A phenylalanine in a loop near the start of the target chain marks this otherwise largely helical site. The target is a bacterial DUF1311 domain-containing protein, and the binder is a nanobody. All structures and binding changes here are computed, not measured.

Target: MAIFSCLSLFGQSVSKHPIDVELDRCLQDSSGQSTAGMRECTYAAMDAWDDAMNKTYVELMMALSPASQDSLRQAQRAWLVFRDSQFALNDQVYMNDLNGTMYHVMASYANMDVVKRRAEELRNMMEIVKLK

Starting nanobody: QVQLQESGGGLVQPGGSLRLSCAASGSFDSVIFIGWYRQPPGKQREWVATILQSNSRLYADSVKGRFAISRDNAKNTVYLQMNDLKPEDTAVYYCNAFSAGSISWGQGTQVTVSS

Numbering is sequential along each chain, with no antibody scheme. That phenylalanine is target Phe10. Each variant is built on the best design so far and compared with it.

What do p.Phe28Ala in CDR1 and p.Phe98Leu in CDR3 do to the starting nanobody?

Prediction: The pair is expected to reduce affinity and is dropped. Binder Phe28 only grazes the loop around target Phe10, while binder Phe98 rests on target Met106 and Tyr109. Losing either ring may matter, but the variant's pose is too uncertain to tell.

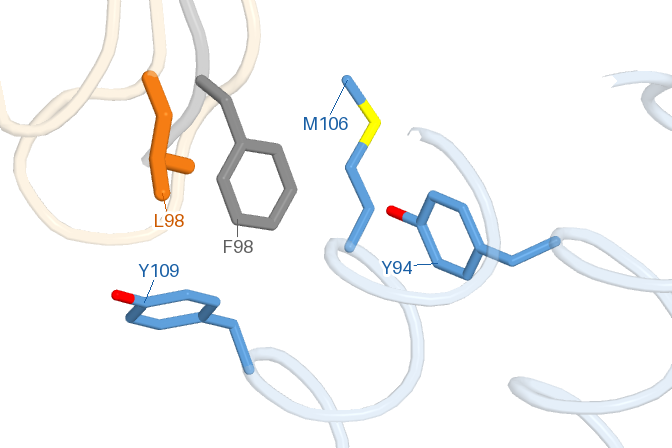
The swap p.Phe98Leu, laid onto the earlier pose near target Tyr94, Met106 and Tyr109, with the old side chain gray, the new one orange and target residues blue. Here and below, any dashes link polar atoms that lie close in one sampled model; only those that persist from model to model count as bonds in the text.

How do p.Phe33Met in CDR1 and p.Ser54Val in CDR2 fare?

Prediction: Predicted affinity rises, and both swaps are kept. Binder Met33 retains the old ring's contacts with target Met102 and Tyr109 but gives up Met38 and Met106. Binder Val54 touches target Asp24 as well as Gln28, which serine already reached. A flexible methionine and a greasier valine may fit these helical surfaces better.

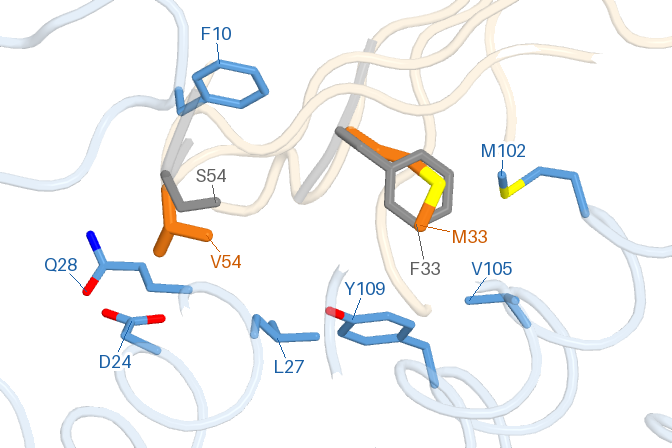
The swaps p.Phe33Met and p.Ser54Val, with target Asp24, Gln28, Met102 and Tyr109.

What happens with p.Phe28Val in CDR1 and p.Gln53Tyr in CDR2?

Prediction: This variant is predicted to be beneficial and becomes the best design so far. Binder Gln53 meets only target Phe10, whereas tyrosine lies against Leu7, Ser8, Leu9 and Leu27 and hydrogen-bonds to Asp24. Binder Val28 loses most of phenylalanine's hold on the target loop, so tyrosine is the likelier source of the gain.

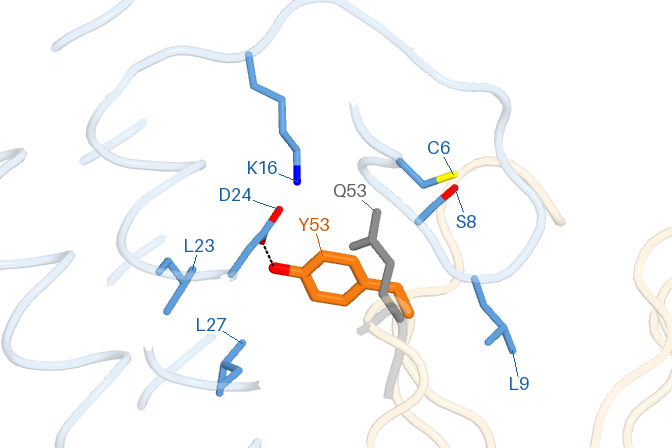
The swap p.Gln53Tyr, with target Ser8, Leu9, Asp24 and Leu27.

What follows from p.Val31Thr in CDR1 with p.Gly101Ile in CDR3?

Prediction: Predicted affinity falls sharply, and neither swap stays. Binder Val31 packs against target Leu9 and pairs with its backbone, while the backbone of binder Gly101 hydrogen-bonds to target Tyr94. Threonine may be too polar or isoleucine too awkward, though no reliable pose emerges to check either idea.

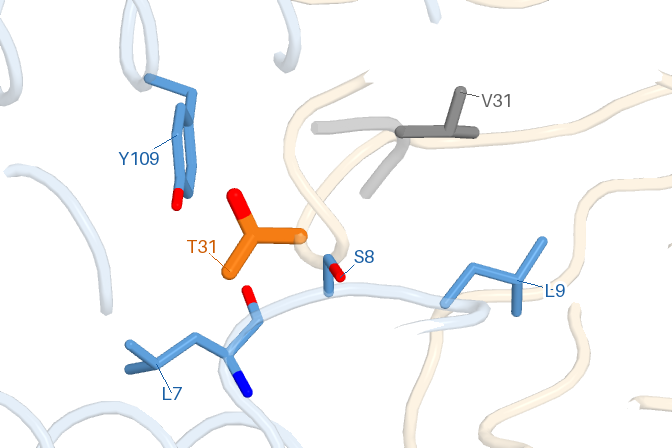
The swap p.Val31Thr, laid onto the earlier pose near target Leu7, Ser8 and Leu9.

How does CDR2 respond to p.Tyr53Val and p.Ser56Phe?

Prediction: The swaps are expected to reduce affinity greatly and are discarded. The new pose is uncertain, but both remove a hydroxyl from a hydrogen-bonding residue: binder Tyr53 bonds to target Asp24, and binder Ser56 to the backbone of target Leu27.

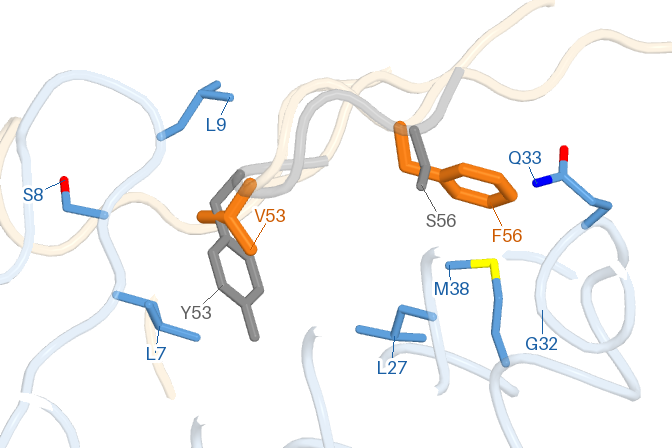
The swaps p.Tyr53Val and p.Ser56Phe, with target Leu9, Leu27 and Gly32.

What about p.Asp29Glu and p.Ile32Phe, both in CDR1?

Prediction: The pair is predicted to be neutral and is not adopted. Binder position 29 trades a backbone hydrogen bond with target Ser8 for one with Gly11. Binder Phe32 adds target Leu27 to the existing Tyr109 contact, but binder Ile103 leaves target Tyr94. Gains and losses may cancel.

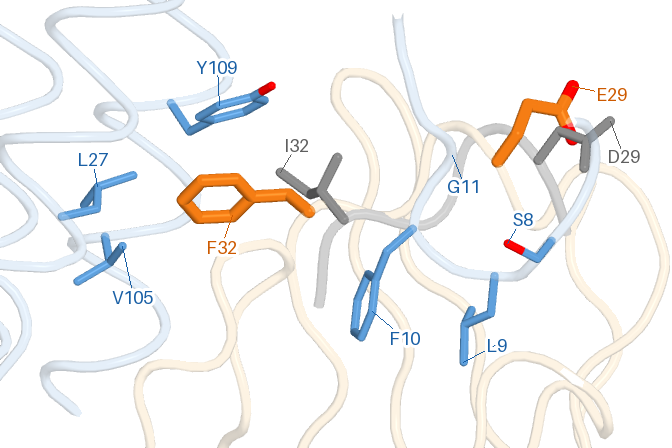
The swaps p.Ile32Phe and p.Asp29Glu, with target Ser8, Gly11, Leu27 and Tyr109.

Do p.Val31Ile in CDR1 and p.Ser56Thr in CDR2, each adding one carbon, change anything?

Prediction: Together they are expected to enhance affinity, and both carry forward. Binder residue 31 shifts from target Leu9 to Phe10, and binder Thr56 preserves the hydrogen bond to the backbone of target Leu27. The added carbons plausibly improve packing while keeping each position's chemistry.

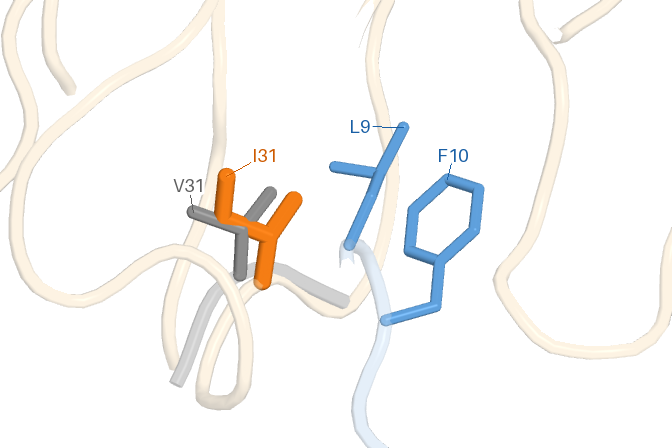
The swap p.Val31Ile, with target Leu9 and Phe10.

What comes of p.Tyr53Arg in CDR2 with p.Phe98Val in CDR3?

Prediction: A steep fall in predicted affinity rules this variant out. Binder Arg53 forms a salt bridge with target Asp24, but it loses Leu27 and approaches the similarly charged Lys16. Binder Val98 keeps target Tyr109 while losing Tyr94 and Met106. The salt bridge apparently cannot offset the repulsion and lost packing.

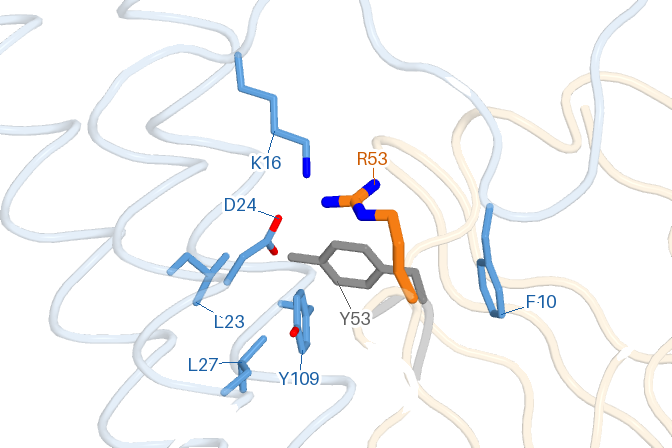
The swap p.Tyr53Arg, with target Phe10, Lys16, Asp24 and Leu27.

How do p.Ile51Asn and p.Arg57Gly in CDR2 turn out?

Prediction: They are predicted to be strongly deleterious and are left behind. Binder Ile51 and Arg57 merely brush target Phe10 and Gln33, respectively, and the variant has no dependable pose. The contacts do not explain the loss, although asparagine and glycine might loosen CDR2 itself.

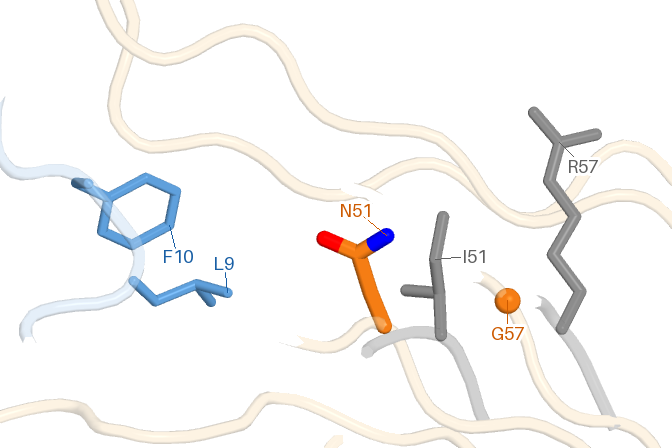
The swaps p.Ile51Asn and p.Arg57Gly, with target Leu9 and Phe10.

What results when p.Arg57Ile in CDR2 joins p.Ala100Ser, p.Gly101Pro and p.Ile103Leu in CDR3?

Prediction: Predicted affinity rises, making this the best design so far. Where alanine simply touches target Asp113, binder Ser100 hydrogen-bonds to it and also meets Tyr109. Binder Pro101 makes a backbone hydrogen bond to target Tyr94 and may stiffen CDR3. Binder Leu103 retains target Tyr94, Tyr103 and Met106, while binder position 57 stays peripheral. No single swap can take the credit.

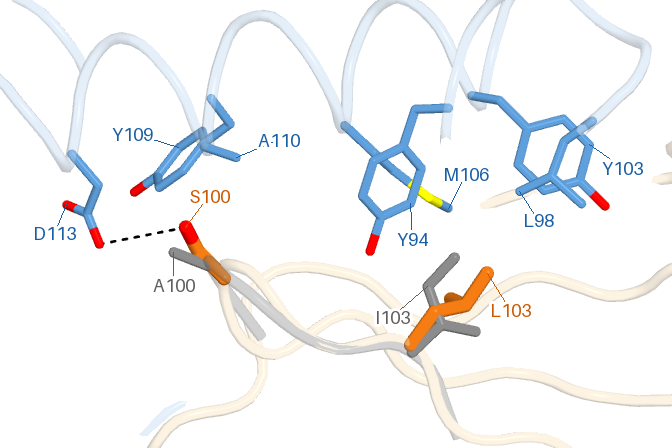
The swaps p.Ile103Leu and p.Ala100Ser, with target Tyr94, Tyr103, Met106, Tyr109 and Asp113.

What is the effect of p.Thr56Val in CDR2 and p.Leu103Val in CDR3?

Prediction: This variant is expected to reduce affinity and is set aside. Binder Val56 touches target Gln28 instead of Gly32 and, lacking a hydroxyl, loses the bond to the Leu27 backbone. Binder Val103 still meets target Tyr94 but seems too short for Tyr103 and Met106.

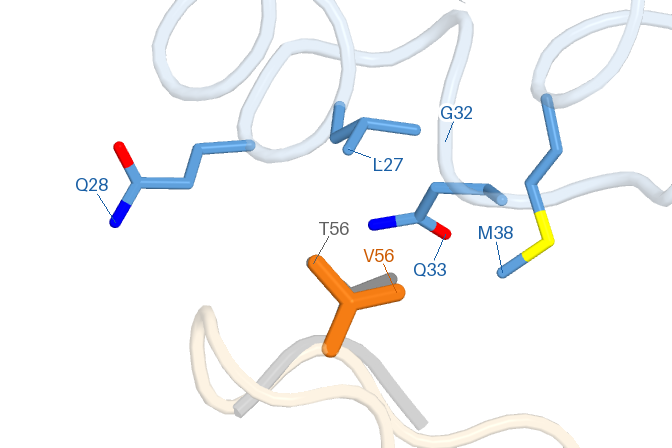
The swap p.Thr56Val, with target Leu27, Gln28 and Gly32.

Where do p.Ile51Gln and p.Thr56Tyr in CDR2 lead, alongside p.Ser100Thr and p.Pro101Lys in CDR3?

Prediction: Predicted affinity drops substantially, so none is retained. Binder Gln51 moves from target Phe10 to Leu9. Binder Tyr56 bonds to target Asp24 instead of the Leu27 backbone, seemingly displacing binder Tyr53. Binder Thr100 lacks serine's hydrogen bond to target Asp113, and binder Lys101 leaves target Tyr94 to sit near Arg117, another positive charge. Any of these could contribute.

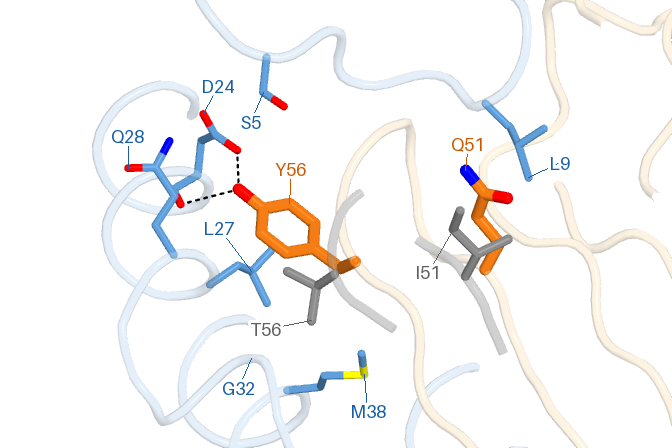
The swaps p.Thr56Tyr and p.Ile51Gln, with target Leu9, Asp24, Leu27 and Gln28.

How does the interface take p.Tyr53Phe in CDR2 and p.Pro101Met in CDR3?

Prediction: The combination is predicted to be highly deleterious and is rejected. Binder Phe53 loses tyrosine's contacts with target Phe10, Asp24 and Leu27 and only skims the loop, suggesting that the hydroxyl anchors the ring. Binder Met101 also loses the bond to target Tyr94, so the blame may be shared.

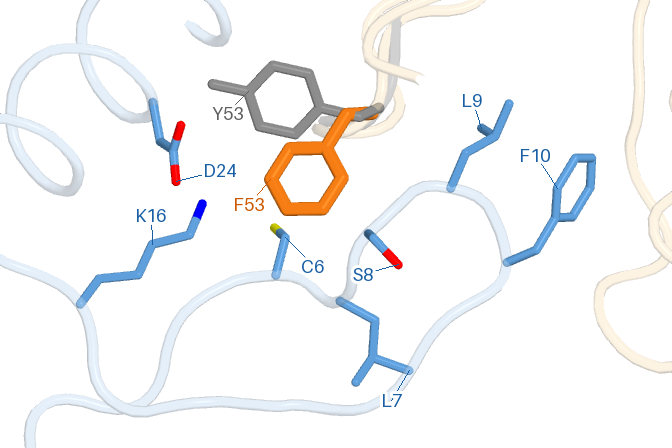
The swap p.Tyr53Phe, with target Leu7, Leu9, Phe10 and Asp24.

What if p.Tyr53Val is paired with p.Ile57Leu, also in CDR2?

Prediction: The pair is expected to reduce affinity severely and is not kept. Binder Val53 finds no stable partner, and binder Ile31, Ile51 and Arg71 all lose target Phe10. Binder position 57 hardly touches target Gln33 either way, which points toward the missing tyrosine.

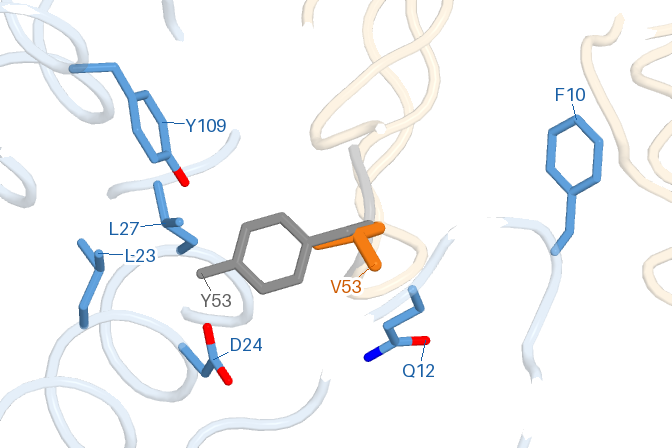
The swap p.Tyr53Val, with target Phe10, Asp24 and Leu27.

What do p.Ile32Phe in CDR1 and p.Tyr53Ser in CDR2 do together?

Prediction: Predicted affinity falls, and the best design so far stands. Binder Phe32 again reaches target Leu27 as well as Tyr109, but binder Ser53 makes no lasting contact. Serine's hydroxyl probably sits on too short a side chain to replace tyrosine's bond to target Asp24.

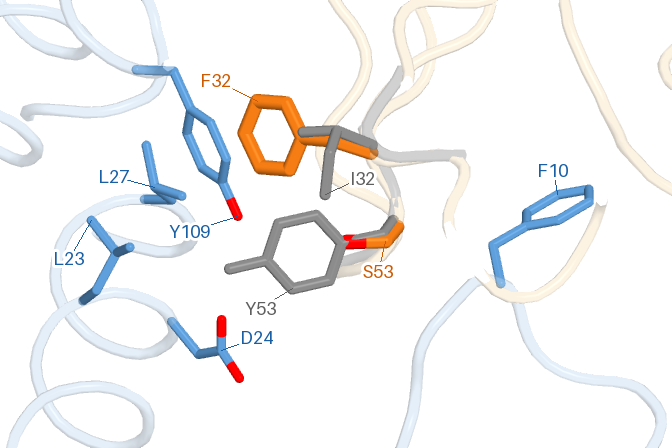
The swaps p.Tyr53Ser and p.Ile32Phe, with target Phe10, Asp24, Leu27 and Tyr109.

The best design overall carries p.Phe28Val, p.Val31Ile, p.Phe33Met, p.Gln53Tyr, p.Ser54Val, p.Ser56Thr, p.Arg57Ile, p.Ala100Ser, p.Gly101Pro and p.Ile103Leu. Its interface is modelled with confidence, and its predicted affinity is far above that of the starting nanobody.

Final nanobody: QVQLQESGGGLVQPGGSLRLSCAASGSVDSIIMIGWYRQPPGKQREWVATILYVNTILYADSVKGRFAISRDNAKNTVYLQMNDLKPEDTAVYYCNAFSSPSLSWGQGTQVTVSS

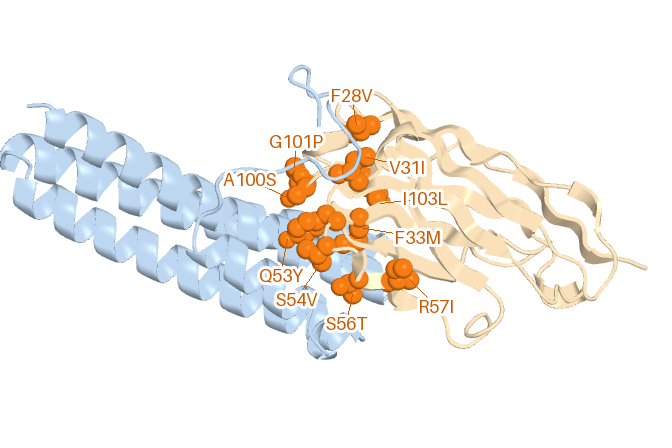
The final complex, with the target pale blue, the binder pale orange and the changed side chains as orange spheres.

The predictions favor hydrophobic cover on two parts of this target. Target Leu9 and Phe10 suit aliphatic side chains at binder positions 31, 34 and 51. The helical patch of target Tyr94, Met102, Tyr103, Met106 and Tyr109 suits binder Met33, Phe98 and Leu103.

They also favor well-placed hydroxyls: binder Tyr53 for target Asp24, binder serine or threonine at 56 for the target Leu27 backbone, and binder Ser100 for target Asp113, with Pro101 beside it. Tyr53 has the most support, since every variant replacing it loses predicted affinity, though always with a second swap present. The changes to avoid, as far as these combined swaps show, are shrinking binder positions 98 or 103, putting bulky rings at 56, making 31 or 51 polar, and placing positive charges near target Lys16 or Arg117.